# Editing a nanobody against a DUF1934 protein

The target is a DUF1934 family protein from Carnobacteriaceae, possibly a single domain of it. Its site spans strands and adjoining loops, mixing hydrophobic and polar side chains.

Target: MRKVKINFISTIKQENVLKVKKEYIGHLIEKNHCYYLRYKDAEYGKVTVKYDKVTHTITCLWENHHVKRMVFSMEYVTEMLYQLPQSHLLLDVHTMMLNVDIFEDLLKKIVFAYQLKEKDDIFGEYTIQYDIRPC

Starting nanobody: QVQLQESGGGLVQAGGSLRLSCAASGNPYVFKLMGWYRQAPGKEREFVAAITSGGRIDYADSVKGRFTISRDNAKNTVYLQMNSLKPEDTAVYYCASLLQGYWGQGTQVTVSS

Predicted complex (target, then binder):
Amino acid sequence: MRKVKINFISTIKQENVLKVKKEYIGHLIEKNHCYYLRYKDAEYGKVTVKYDKVTHTITCLWENHHVKRMVFSMEYVTEMLYQLPQSHLLLDVHTMMLNVDIFEDLLKKIVFAYQLKEKDDIFGEYTIQYDIRPC
Amino acid sequence: QVQLQESGGGLVQAGGSLRLSCAASGNPYVFKLMGWYRQAPGKEREFVAAITSGGRIDYADSVKGRFTISRDNAKNTVYLQMNSLKPEDTAVYYCASLLQGYWGQGTQVTVSS
Repeated sequence: MRKVKINFISTIKQENVLKVKKEYIGHLIEKNHCYYLRYKDAEYGKVTVKYDKVTHTITCLWENHHVKRMVFSMEYVTEMLYQLPQSHLLLDVHTMMLNVDIFEDLLKKIVFAYQLKEKDDIFGEYTIQYDIRPC
Repeated sequence: QVQLQESGGGLVQAGGSLRLSCAASGNPYVFKLMGWYRQAPGKEREFVAAITSGGRIDYADSVKGRFTISRDNAKNTVYLQMNSLKPEDTAVYYCASLLQGYWGQGTQVTVSS
């Protein structure tokens, strides 16, 4: 377990690009070919970002969000469950890009881009970037 | 720049009706999953209704059968038709773009007995 400083950038890809930039103090854990990045967000609570080196996938978990879990894979379309009180919405997650920078066994950077879709109806386009450094 | 503008709030007697409107602008995805929430004094914000661009609808149990959410895609506007209003429906009503995380400023609805 290592204490890290995390720079988070979320970009909504549209006619006018919206960027959300946040900074966190969190922890990086390497276990069984996976990296786990863990931090606390003021709105979403505990957040876990898992990178699996074997499958080349990112899994995100949020404590306090309508979406509890997302999986990003260049190999497969995955599903996102958006929870509503009386129902739910299932959207397809199409991962368009997934790049991970590991230097001397330290996770340094994660960048991925995706579309949320229902059939051919695009609900959103996003790029997520994590820059991670020891502190 | 995303904007969500609510209108149509006001004072109404119990058993009456109001229609709320929310005009959305800023980007093409803001209108894909729209919802209404409300917050009464001293209470947490609670879900009222949601509608997708494909026409899927969800309601809170407390409003089902009395409230109707609808959308006008040409005007980028969602509506909340509120019928058979009760004093318990008194709250500030907020429009939201749920997948994008945007909220309007809210409109007051007051239902008197």

All structures and binding effects here are computed, with none measured experimentally. Numbering is sequential along each chain. Edits are always to the binder, and each mutant is compared with its parent, the best design so far.

## Mutant 1

What does P28S/Y29F/I57T do to the interaction?

Prediction: Nothing notable, so the parent stays. In CDR1, F29 still lies against target Q14 and I122 through E125, but lacks the hydroxyl that bonded to E125. S28 adds a hydrogen bond to target Q14, possibly compensating. T57 in CDR2 makes no lasting contact.

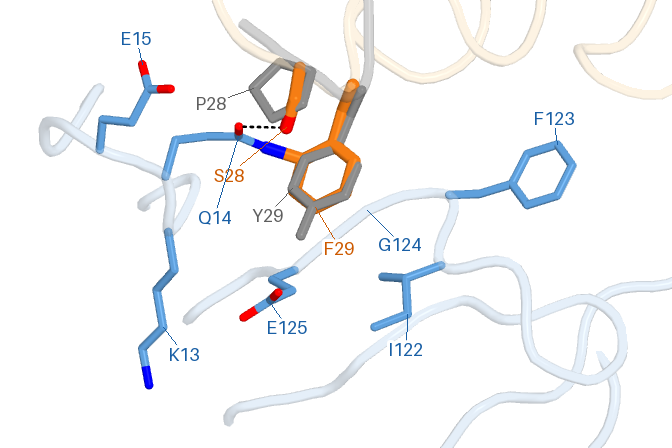
Y29F and P28S near target Q14 and I122 through E125, with old side chains gray, new ones orange and target residues blue. The close-ups each come from a single predicted structure, whose polar contacts are dashed; the discussion ignores those that don't recur across predictions.

## Mutant 2

With K32Y/Q100F, does the binder hold on any differently?

Prediction: Yes, far more weakly, so the parent stays. In the parent, CDR1's K32 forms a salt bridge with target D121, and CDR3's Q100 hydrogen-bonds to target Y126 and the F123 backbone. Tyrosine lacks that charge and phenylalanine those polar groups, but the mutant cannot be placed reliably, leaving the cause uncertain.

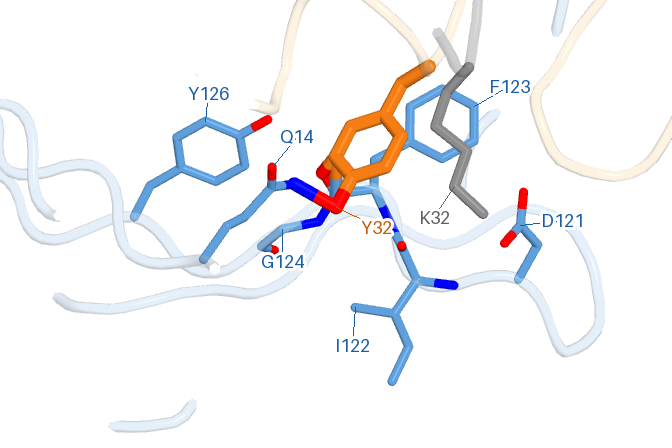
K32Y near target D121, I122 and F123.

## Mutant 3

Does N27H/L98M weaken or strengthen the association?

Prediction: It strengthens it, and becomes the parent. H27 in CDR1 still rests against target Q14. M98 in CDR3 keeps touching target Y82 but loses a backbone hydrogen bond to it. Framework F47 gains target L84; this hydrophobic contact may help, though neither edit can be credited alone.

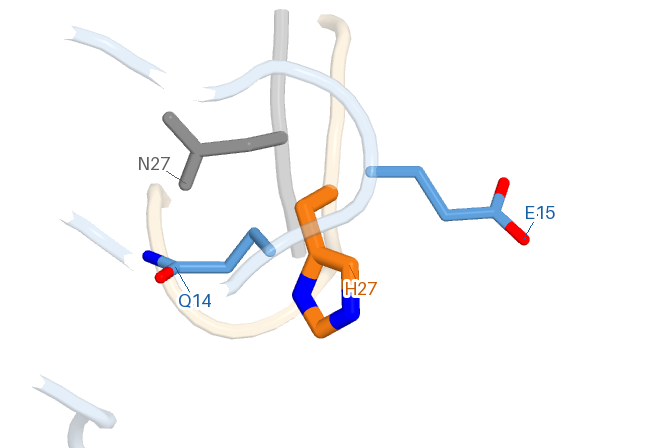
N27H beside target Q14 and E15.

## Mutant 4

If K32Y/Y102I is made, does binding suffer?

Prediction: No, it holds steady, and the parent stays. Y32 trades the salt bridge with target D121 for a hydrogen bond to target E118, still touching F123. In CDR3, I102 keeps the contact with target L18. The bridge therefore seems replaceable, casting suspicion on Q100F in mutant 2.

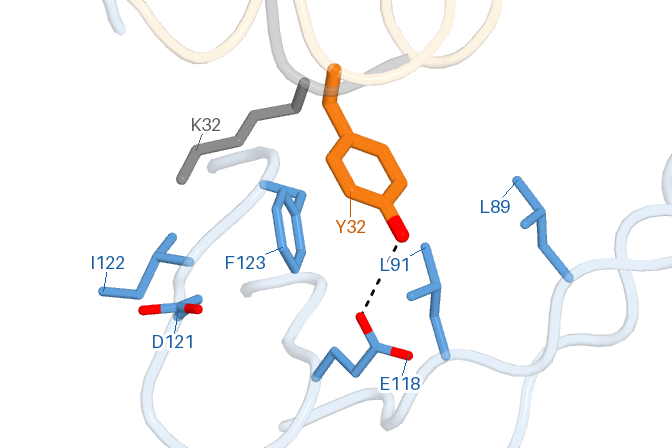
K32Y near target E118, D121 and F123.

## Mutant 5

Is binding better after Y29K/R56Y/Y59F?

Prediction: No, it is worse, and the parent stays. K29 meets target E15, abandoning the ring's broad contact with Q14 and I122 through E125. In CDR2, Y56 adds target L84, S87 and L89, while F59 remains peripheral. The binder shifts position, and losing the ring at 29 plausibly outweighs the gains.

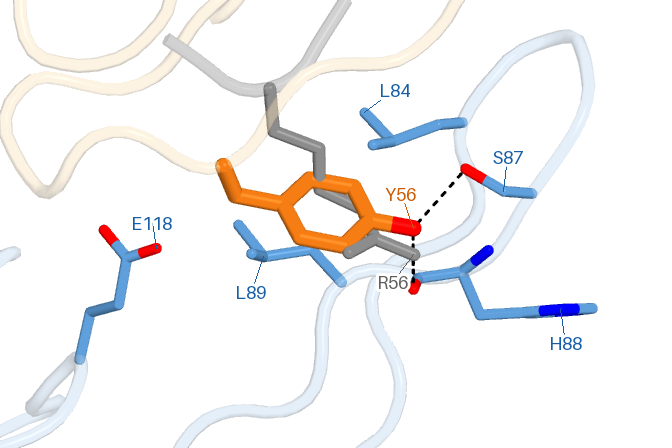
R56Y among target L84, S87, H88 and L89.

## Mutant 6

What does H27N/G54R/Q100N do to the interaction?

Prediction: It loosens it, so the parent stays. N27 adds a hydrogen bond to target Q14. R54 in CDR2 only grazes target E118, K119 and D121. The shorter N100 still bonds to target Y126 but no longer to the F123 backbone. Lost reach or added bulk could be responsible.

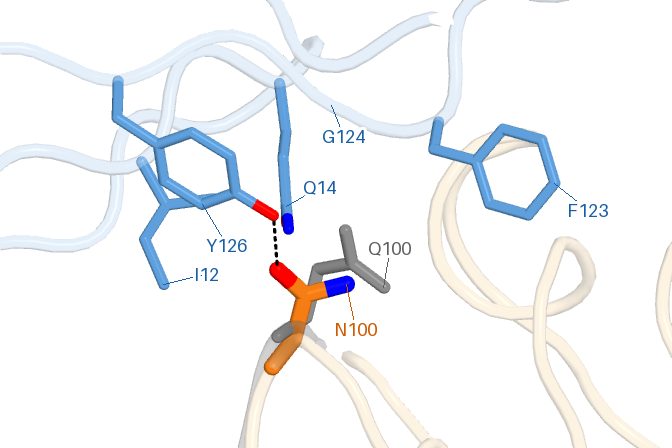
Q100N near target I12, F123 and Y126.

## Mutant 7

With H27N/P28K/D58S, does the binder hold on any differently?

Prediction: Yes, it holds on better, and becomes the parent. N27 hydrogen-bonds to target Q14, and K28 brushes target E15. In CDR2, S58 keeps its bond to target S87 but leaves L84 and Q86. Binder L33 gains target F123 and binder T52 bonds to target E118, suggesting that the binder settles differently.

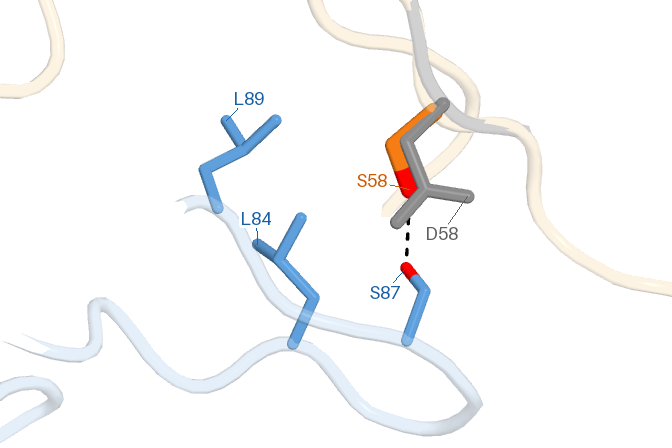
D58S near target L84, S87 and L89, with the old binder laid onto the new pose.

## Mutant 8

Does Y29F/L99I weaken or strengthen the association?

Prediction: It weakens it greatly, so the parent stays. F29 loses target K13 and the bond to E125. In CDR3, I99 keeps target Y82 and F123 but loses L91 and L116. Since mutant 1 tolerates Y29F, the likelier cause is isoleucine, which branches nearer the backbone and may fit this hydrophobic cluster poorly.

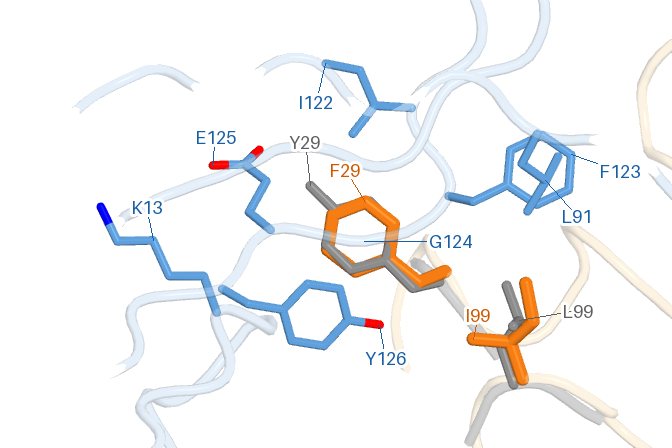
Y29F and L99I near target K13, L91, F123 and E125.

## Mutant 9

If G54R is made, does binding suffer?

Prediction: Yes, severely, and the parent stays. G54's backbone hydrogen-bonds to target E118. Arginine loses that bond and lies against target E118, K119 and D121, its positive charge close to K119's. Repulsion and lost backbone flexibility may outweigh any attraction to the acids.

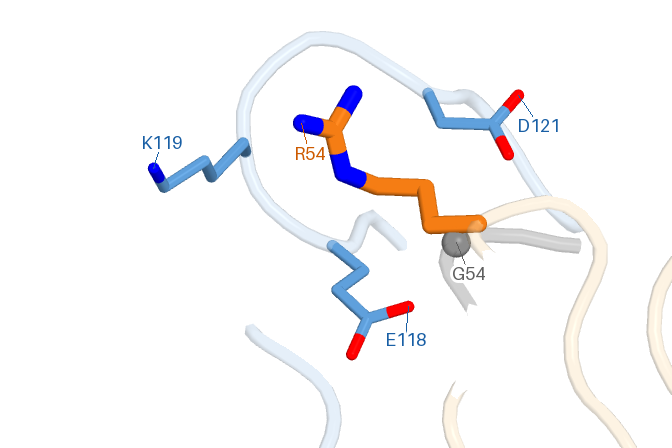
G54R beside target E118, K119 and D121.

## Mutant 10

Is binding better after F31S/G54R?

Prediction: No, it is worse, and the parent stays. CDR1 position 31 has no lasting contact either way. R54 touches target D121, and both it and binder T52 lose their bonds to target E118. Disturbing that region again seems costly, though the contacts do not clearly explain the smaller penalty.

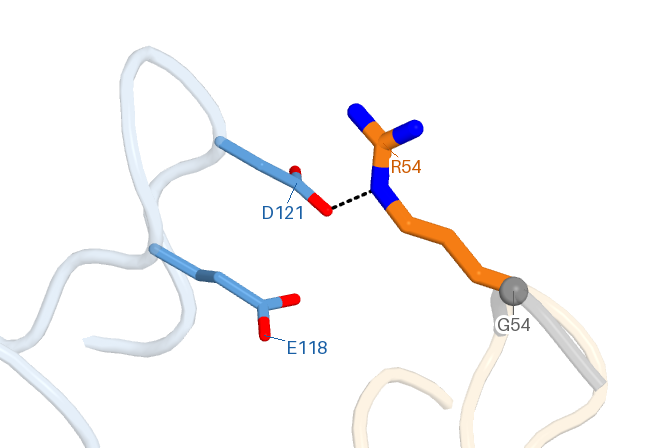
G54R near target E118 and D121, with the old binder laid onto the new pose.

## Mutant 11

What does N27K/K32E/Y59H do to the interaction?

Prediction: It loosens it sharply, so the parent stays. K27 leaves target Q14 and only skims E15. E32 keeps target F123 but loses I122 and the bridge to D121, which it may now repel. H59 remains marginal. Binder Y29 also loses target I122, G124 and its E125 bond, suggesting broad disruption of CDR1.

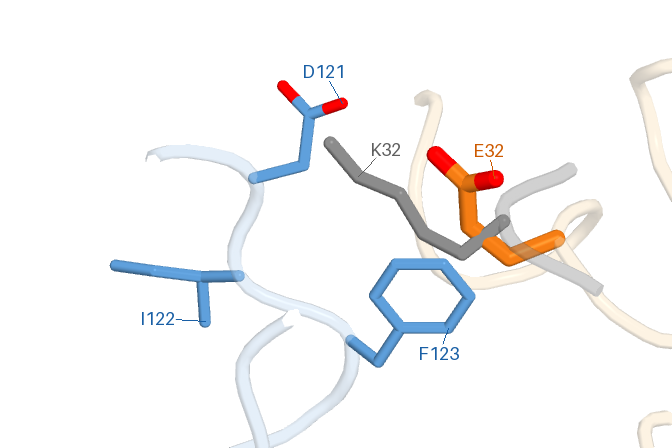
K32E beside target D121, I122 and F123.

## Mutant 12

With L33F, does the binder hold on any differently?

Prediction: Not really, so the parent stays. At the end of CDR1, phenylalanine touches target Y82, L89 and F123 just as leucine does, while binder K32 loses its bond to the target I122 backbone. This hydrophobic patch apparently accepts the ring without rewarding it.

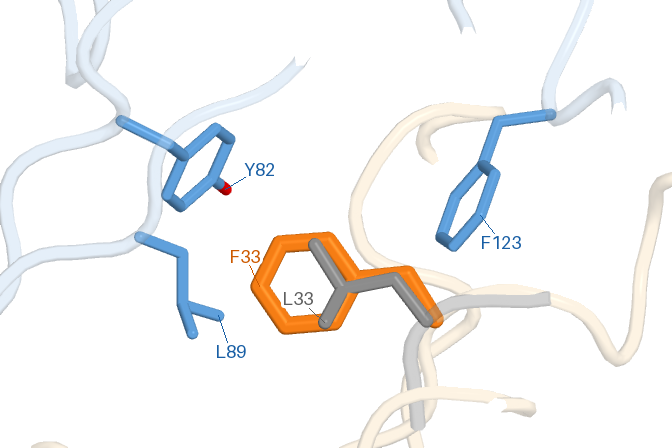
L33F against target Y82, L89 and F123.

## Mutant 13

Does N27K/Y29N/R56Y weaken or strengthen the association?

Prediction: It weakens it greatly, and the parent stays. The edits remove N27's bond to target Q14, Y29's broad ring contact and R56's salt bridge with target E118. No dependable complex emerges, so their separate effects are unknown.

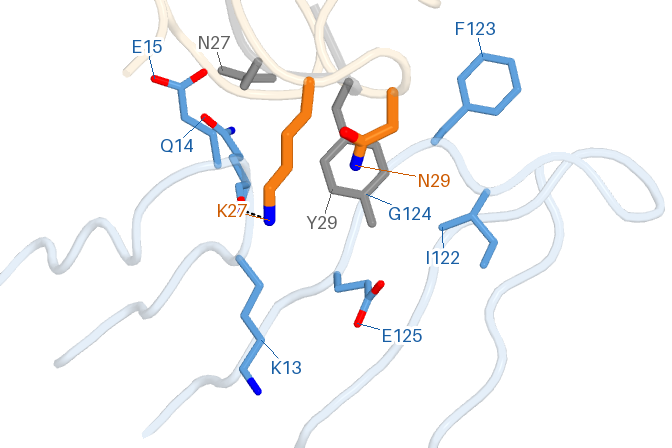
Y29N and N27K near target K13, Q14 and I122 through E125.

## Mutant 14

If S53F/L99R is made, does binding suffer?

Prediction: Yes, severely, and the parent stays. In the parent, CDR2's S53 hydrogen-bonds to target D121, and L99 nestles among target Y82, L91, L116 and F123. Burying arginine's charge there is probably costly, but the mutant's placement is too uncertain to tell.

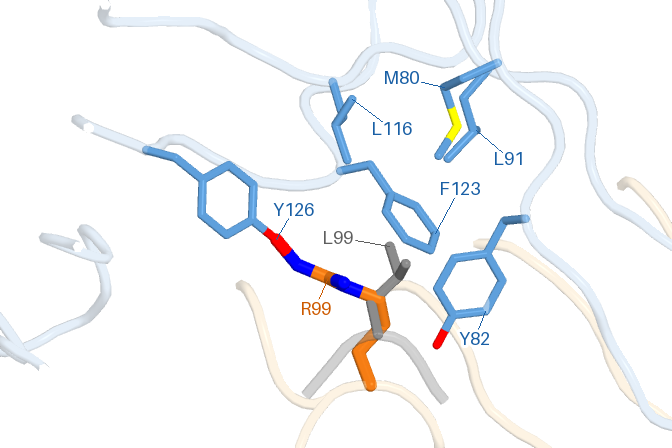
L99R near target Y82, L91, L116 and F123.

## Mutant 15

Is binding better after S58D?

Prediction: No, it is worse, and the parent stays. Aspartate keeps the bond to target S87 and regains L84 and Q86. However, binder L33 loses target L89 and F123, and binder T52 loses its bond to target E118. Local gains seem to cost contacts elsewhere, supporting a role for D58S in mutant 7.

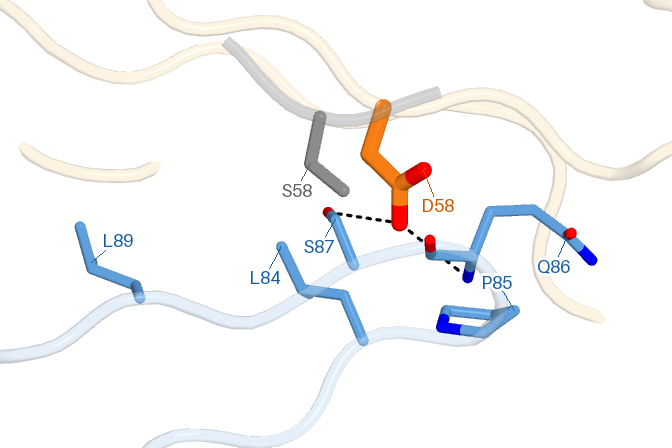
S58D near target L84, Q86 and S87.

## Mutant 16

What does S53Y do to the interaction?

Prediction: It tightens it, and the edit is kept. Tyrosine gives up serine's hydrogen bond to target D121 and lies against D121 and F123, while binder T52 adds packing with target E118. Binder K32 loses its salt bridge, so covering this surface with a ring appears worth more than those polar links.

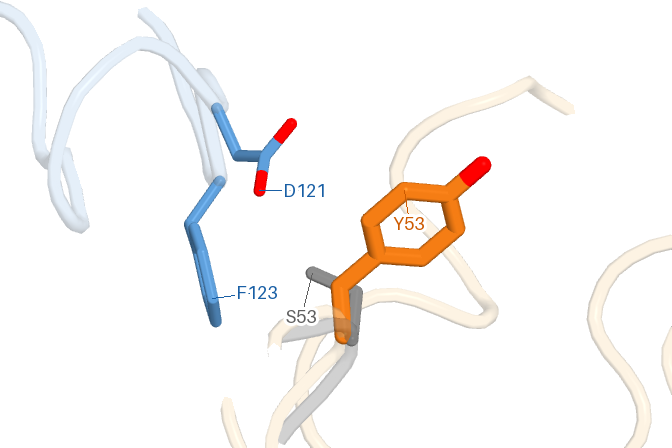
S53Y against target D121 and F123.

## The final design

Mutant 16 is the best overall, carrying P28K/S53Y/D58S/L98M, with position 27 back at asparagine. Its modelled interface is confident, and its predicted binding is far better than the starting nanobody's.

Final nanobody: QVQLQESGGGLVQAGGSLRLSCAASGNKYVFKLMGWYRQAPGKEREFVAAITYGGRISYADSVKGRFTISRDNAKNTVYLQMNSLKPEDTAVYYCASMLQGYWGQGTQVTVSS

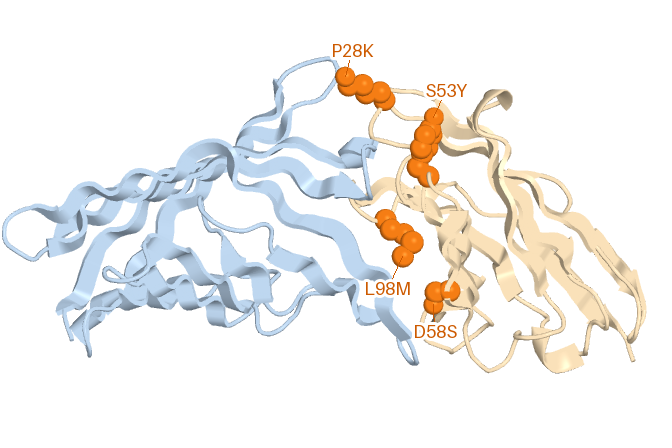
The final complex, with the target pale blue, the binder pale orange and side chains that differ from the start as orange spheres.

## What this target wants

The predictions favor hydrophobic coverage around target F123, which binder Y29, K32, L33, T52, Y53 and L99 all touch. They favor a ring at binder 29 along target I122 through E125, tyrosine at 53, and leucine at 99 reaching target Y82, L91 and L116. Position 33 accepts leucine or phenylalanine.

Around this core, they favor small residues in CDR2: glycine at 54, its backbone bonding to target E118, and serine at 58, bonding to target S87. The salt bridge to target D121 appears dispensable. K28 and M98 are retained, but neither is tested alone.

The clearest things to avoid are arginine at binder 54 and aspartate at 58. Lysine at 27, lysine or asparagine at 29, glutamate at 32, tyrosine at 56, isoleucine or arginine at 99 and replacements for Q100 also accompany weaker predicted binding, though only alongside other edits.